Antibody Fv variants against ribosomal protein uS5

The target is bacterial uS5, a protein of the small ribosomal subunit. Its site combines strands bearing hydrophobic side chains and lysines with neighbouring loops.

Target sequence: MQEAGIGTTTDGIQEKLVAVRRTAKVVKGGRVFGFSALVVAGDGDGKVGFGLGKAREVPSAIQKATENARRNMISVPLYGATLHHAIKATHASSTVLMLPASEGTGVIAGNAMRAIFEVMGVQNVLAKCIGSSNPINVVRATFKGLKQMETPESVAAKRGKAIEEIVE

Starting antibody Fv: VH: QVQLVQSGAEVKKPGASVKVSCKASGYDFDMYYMNWVRQAPGQGLEWMGWIIPVFGITNYAQKVQGRVTMTADTSTSTAYMDLRSLRSDDTAVYYCARSPIPPSNRALDVWGQGTTVTVSS VL: DIVMTQTPLSLSVTPGQPASISCKSSQSLVDKYGDTFLYWYLQKPGQPPQLLIYKVSNRFSGVPDRFSGSGSGTDFTLKISRVEAEDVGIYYCMQGRQSPYTFGQGTKVEIK

Every structure here is predicted, and every binding outcome is scored from a modelled interface rather than measured. Numbering runs sequentially along each chain and follows no antibody scheme.

At the start, heavy-chain CDR-H1 lies by target Ala86 to Lys88, and CDR-H2 covers the strands around target Leu97, Leu99 and Leu126. CDR-H3 and light-chain CDR-L1 meet at the loop carrying target Tyr79. This design is the initial running best.

The first candidate has leucine in place of heavy-chain Phe55 and phenylalanine in place of light-chain Asp35. Predicted affinity falls sharply. In the running best, Phe55 in CDR-H2 rests against target Leu99, Leu126, Ala127 and Lys128, while Asp35 in CDR-L1 hydrogen-bonds to target Tyr79. The candidate cannot be placed reliably on the target, so its contacts are unknown. Losing the broad aromatic face, the hydrogen bond or both could be responsible. Neither substitution is kept.

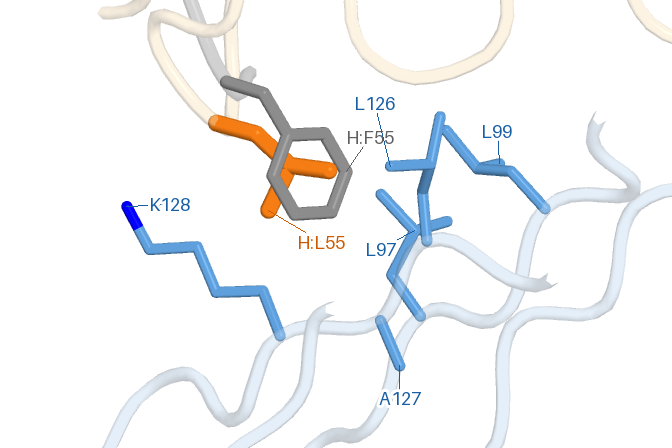
Leucine (orange) in place of heavy-chain Phe55 (gray), with target Leu97, Leu99, Leu126, Ala127 and Lys128 in blue. Dashes in these pictures mark polar contacts in a single prediction; the text goes by what most predictions agree on, which may be fewer bonds.

Next comes leucine in place of heavy-chain Pro103, in CDR-H3. Predicted binding is reduced. Proline sits among target Tyr79, Thr82, His84 and Pro100, whereas leucine keeps only Pro100 of these and reaches target Ala101 and Ser102. The longer side chain appears to fit poorly against the Tyr79 loop, and proline stays.

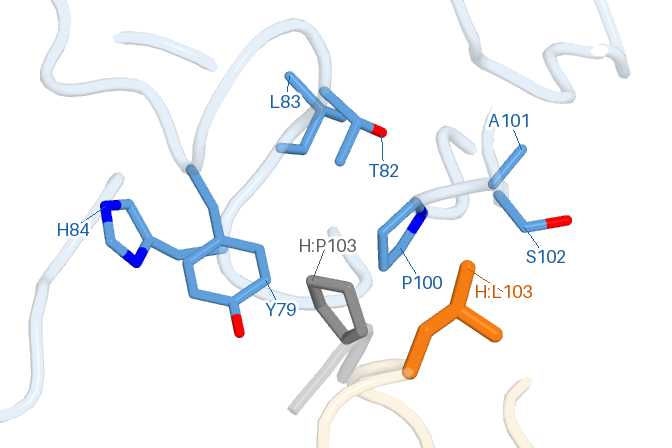
Leucine in place of heavy-chain Pro103, with target Tyr79, Thr82, His84 and Pro100 to Ser102.

With valine in place of heavy-chain Ser104, predicted binding is essentially unchanged. This CDR-H3 position exchanges contact with target Tyr79 for contact with target His84, and light-chain Asn58 comes to touch target Val167. The trade seems roughly even, so the starting design remains the running best.

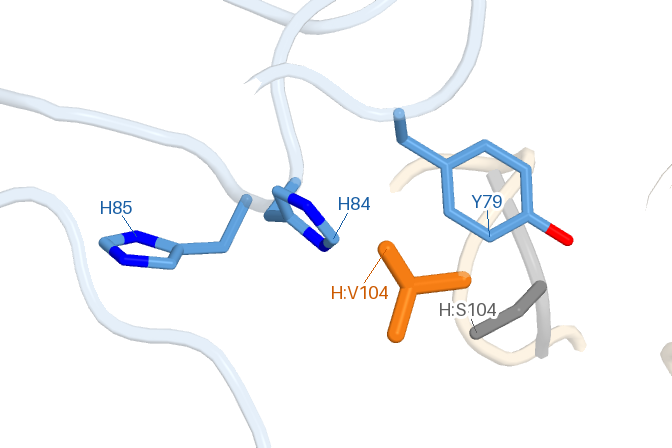
Valine in place of heavy-chain Ser104, with target Tyr79, His84 and His85.

Leucine in place of heavy-chain Met31, in CDR-H1, gives a predicted gain. Methionine lies against target Ala86, Ile87 and Lys88, and leucine here touches only Ala86, so the contacts do not explain the result. Possibly a less flexible hydrophobic side chain costs less to hold in position. This candidate becomes the running best.

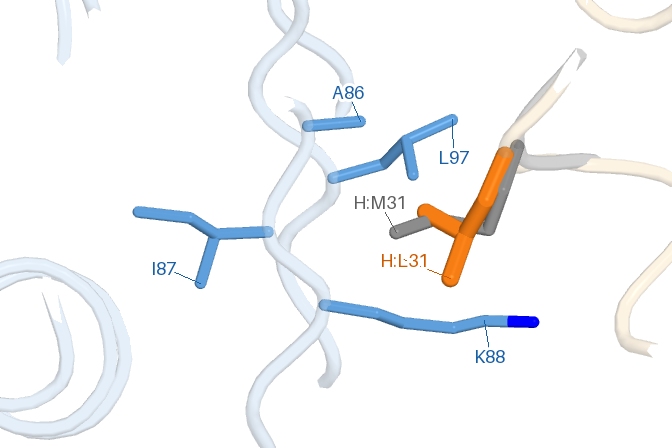
Leucine in place of heavy-chain Met31, with target Ala86, Ile87, Lys88 and Leu97.

The next candidate carries tyrosine in place of heavy-chain Asp30 and glycine in place of light-chain Asn58. It is inferior by the score. Asp30 in CDR-H1 forms a salt bridge with target Lys88 and touches target Leu97. Tyrosine keeps Leu97 and adds target Ile130, but has no charge to offer the lysine, and heavy-chain Val54 also loses its packing against target Lys128. Light-chain position 58, in CDR-L2, makes no lasting contact in either form. The missing salt bridge is a plausible cause, although an indirect effect of the glycine cannot be excluded. Both substitutions are dropped.

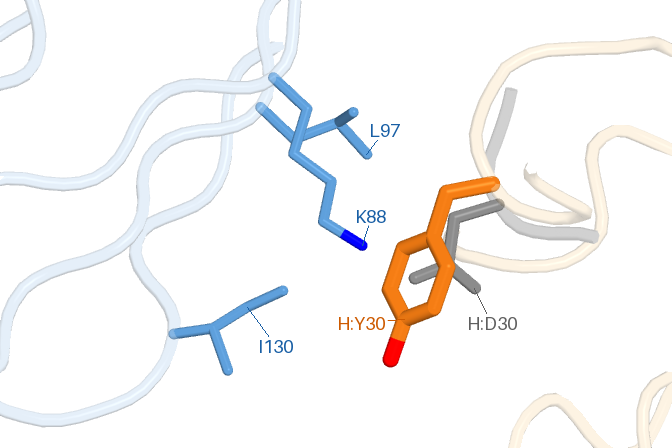
Tyrosine in place of heavy-chain Asp30, with target Lys88, Leu97 and Ile130.

Lysine in place of heavy-chain Phe55 is paired with phenylalanine in place of light-chain Tyr33. The predicted loss is large. Previously Phe55 covers the patch around target Leu99 and Leu126, and Tyr33 in CDR-L1 lies on target Tyr79 and Gly80; afterwards no dependable arrangement of the complex emerges. A charged amine is a poor partner for leucines. Both candidates that remove Phe55 fare badly, which suggests that the ring matters, but each also alters the light chain. The running best stands.

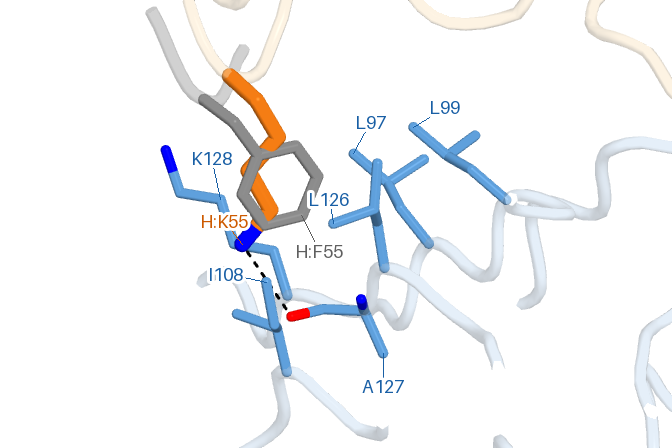
Lysine in place of heavy-chain Phe55, with target Leu97, Leu99, Ile108 and Leu126 to Lys128.

Serine goes in place of heavy-chain Pro102, in CDR-H3, and predicted affinity rises sharply. The proline has no persistent contact with the target, and serine only grazes target His84 and Pro100. Elsewhere, heavy-chain Asp28 gains packing against target Lys88. These contacts seem too modest for so large an effect. Removing the proline ring frees the backbone and restores its amide hydrogen, which may let the loop settle more comfortably. Ser102 joins Leu31 in the heavy chain of the running best.

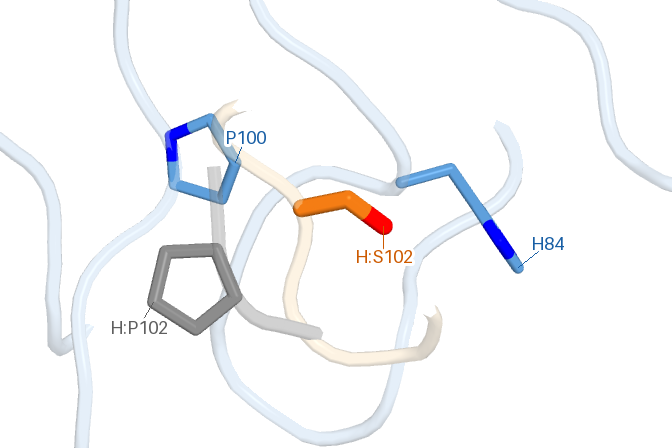
Serine in place of heavy-chain Pro102, with target His84 and Pro100.

Methionine in place of heavy-chain Ile101 comes with valine in place of heavy-chain Ser104. The predicted effect is negative. Ile101 in CDR-H3 contacts target Leu99 and Pro100; methionine retains Leu99 and makes a backbone hydrogen bond with target Ala86, but leaves Pro100. Valine touches target Tyr79 as serine does, while light-chain Asp35 stops packing against that ring. Since the valine alone is neutral in an earlier background, suspicion falls on losing the branched isoleucine, though that is not tested separately. Neither is carried forward.

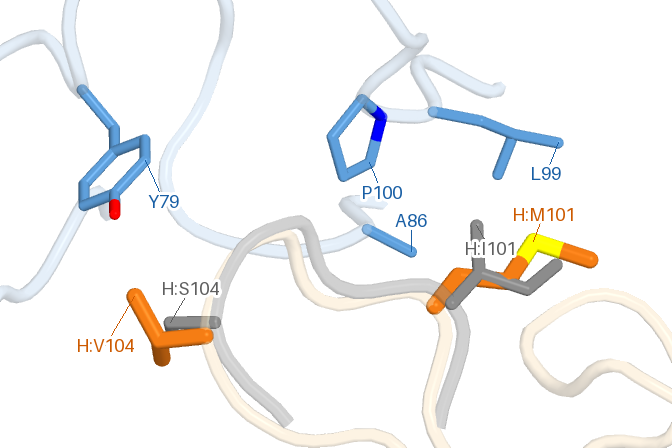
Methionine in place of heavy-chain Ile101 and valine in place of heavy-chain Ser104, with target Tyr79, Ala86, Leu99 and Pro100.

With glutamate in place of heavy-chain Leu31, predicted affinity falls. In the current running best, leucine touches target Ala86 and Ile87. Glutamate reaches only Ala86, and heavy-chain Asp28 loses its packing against target Lys88. Despite the nearby lysine, this position appears to prefer a nonpolar side chain, and another carboxylate may be unwelcome beside heavy-chain Asp28 and Asp30. Leucine is retained.

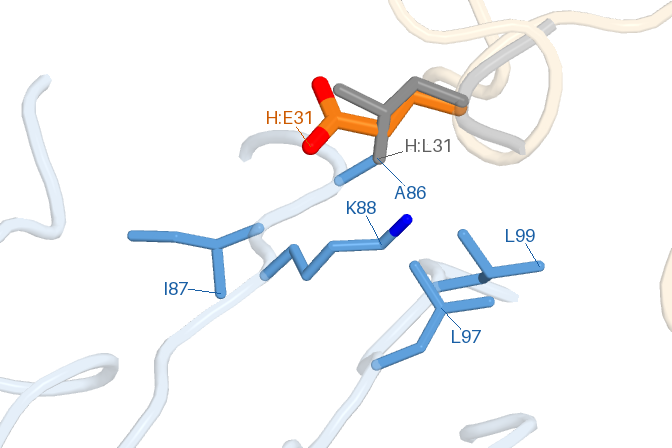
Glutamate in place of heavy-chain Leu31, with target Ala86, Ile87, Lys88, Leu97 and Leu99.

Alanine in place of heavy-chain Pro103, together with asparagine in place of light-chain Asp35, leaves predicted binding about the same. Alanine keeps target Tyr79 and His84, gives up target Thr82 and Pro100, and forms a backbone-to-backbone hydrogen bond with His84. Asparagine preserves the hydrogen bond to Tyr79 without the packing, and heavy-chain Ile101 picks up target Ala86. Gains and losses may cancel, and the running best does not change.

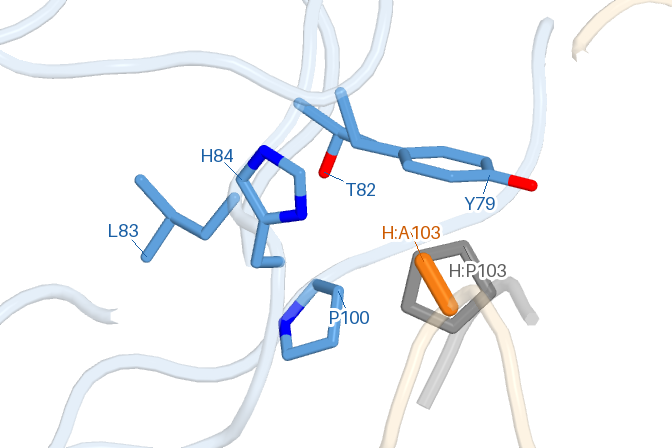
Alanine in place of heavy-chain Pro103, with target Tyr79, Thr82, Leu83, His84 and Pro100.

Another candidate has asparagine in place of light-chain Lys32 and lysine in place of light-chain Arg97. The predicted effect is neutral. The salt bridge from Lys32 in CDR-L1 to target Glu103 disappears with nothing replacing it, and position 97 in CDR-L3 has no stable contact before or after. That bridge seems to contribute little, perhaps because water competes for both charges. Neither substitution is adopted.

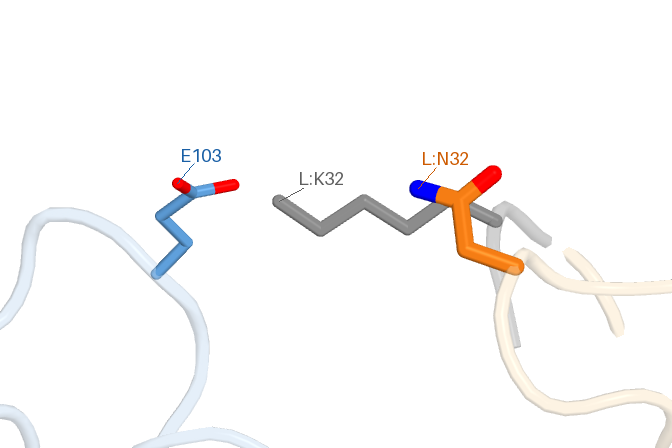
Asparagine in place of light-chain Lys32, with target Glu103.

Serine in place of light-chain Asp35 is about level with the running best by the score. Serine still hydrogen-bonds to target Tyr79, although it no longer packs against it. A small polar group therefore seems sufficient here, with no need for negative charge. The running best keeps its aspartate.

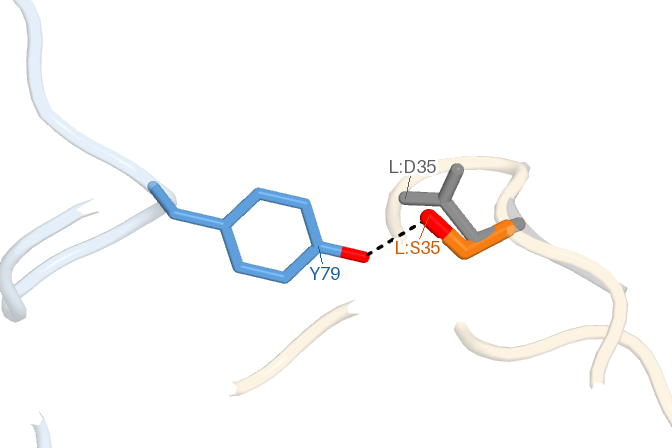
Serine in place of light-chain Asp35, with target Tyr79.

Tryptophan in place of heavy-chain Pro103 is combined with tyrosine in place of light-chain Asp35. Predicted binding is greatly reduced. Tryptophan keeps target Tyr79, Thr82 and Pro100, extends to target Ala101 and Ser102, and hydrogen-bonds with the target backbone at Leu83 and His84. The new tyrosine lies against target Tyr79 and Pro152 but lacks the hydrogen bond to Tyr79. Heavy-chain Ile101 gains contact with target Ala86, and light-chain Tyr33 bonds to the backbone of target Gly80. Against this, packing is lost between heavy-chain Asp30 and target Lys88 and between heavy-chain Ser104 and target Tyr79, as is the light-chain Lys32 salt bridge. The bulky rings may win local contacts by displacing the wider interface. Both are set aside.

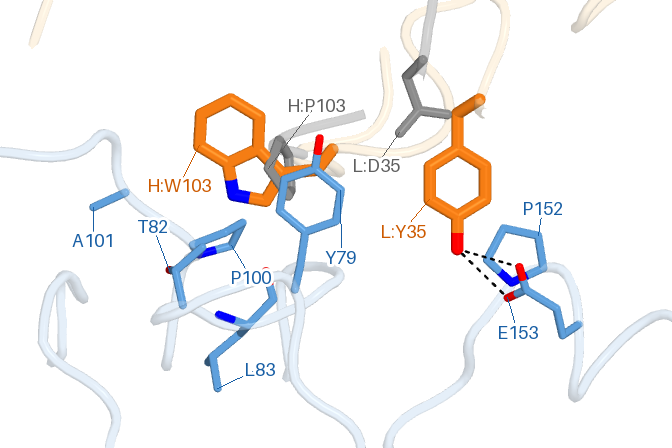
Tryptophan in place of heavy-chain Pro103 and tyrosine in place of light-chain Asp35, with target Tyr79, Thr82, Leu83, Pro100, Ala101 and Pro152.

Alanine in place of heavy-chain Val54 is paired with asparagine in place of light-chain Asp31. Predicted binding is improved. Valine in CDR-H2 leans on target Leu97 and Lys128, whereas alanine shows only a backbone hydrogen bond to Lys128, a bond also present in the starting design. In CDR-L1, asparagine hydrogen-bonds to target Tyr79 just as aspartate does. The smaller side chain may ease the approach to the strand, or the neutral amide may be cheaper to bury, but the two effects cannot be separated. Both substitutions are carried forward.

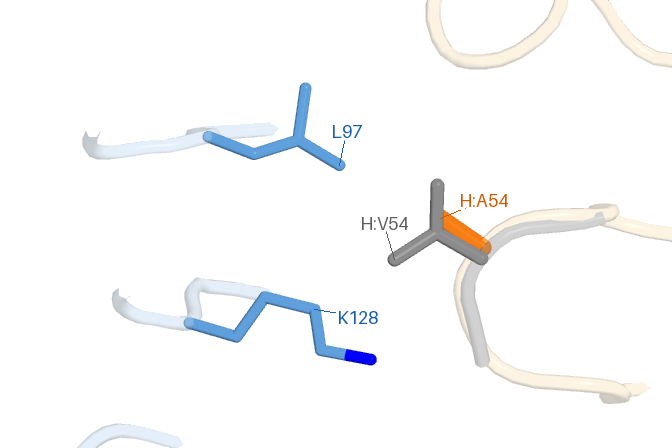
Alanine in place of heavy-chain Val54, with target Leu97 and Lys128.

This candidate is the overall best. It is far superior to the start by the score, and its interface is predicted with confidence. It differs from the start in having heavy-chain Leu31, Ala54 and Ser102 and light-chain Asn31.

Final sequence: VH: QVQLVQSGAEVKKPGASVKVSCKASGYDFDLYYMNWVRQAPGQGLEWMGWIIPAFGITNYAQKVQGRVTMTADTSTSTAYMDLRSLRSDDTAVYYCARSPISPSNRALDVWGQGTTVTVSS VL: DIVMTQTPLSLSVTPGQPASISCKSSQSLVNKYGDTFLYWYLQKPGQPPQLLIYKVSNRFSGVPDRFSGSGSGTDFTLKISRVEAEDVGIYYCMQGRQSPYTFGQGTKVEIK

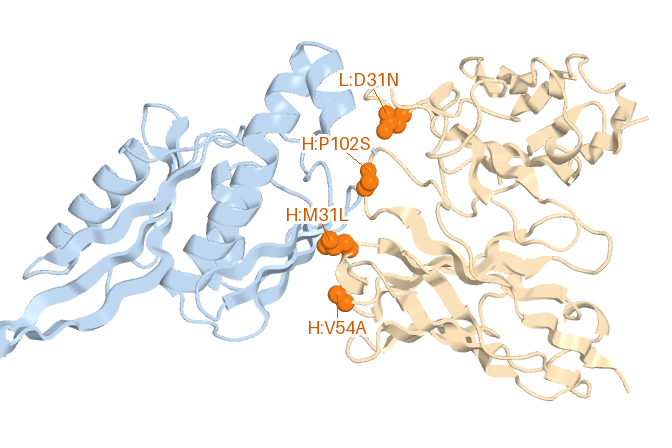
The final complex, with the target in pale blue, the binder in pale orange and side chains that differ from the start as orange spheres.

For this target, the predictions favor hydrophobic cover over the strands: aromatic heavy-chain Phe55 on target Leu99 and Leu126 to Lys128, flanked by heavy-chain Ile57 and Ile101. Near target Lys88 they favor keeping heavy-chain Asp28 and Asp30 as salt-bridge partners, with leucine ahead of methionine or glutamate at heavy-chain position 31. In CDR-H3 they strongly prefer serine to proline at 102, and favor a compact residue at 103. Target Tyr79 is met by the ring of light-chain Tyr33 and by small hydrogen-bonding side chains at light-chain positions 31 and 35. Heavy-chain Ala54 and light-chain Asn31 are favored as a pair, while the salt bridge to target Glu103 looks optional.

The predictions argue directly against glutamate at heavy-chain position 31 and leucine at heavy-chain position 103. On the weaker evidence of paired substitutions, they also discourage replacing heavy-chain Phe55, Asp30 or Ile101, and placing large aromatic rings at heavy-chain position 103 or light-chain position 35, even when those rings add contacts.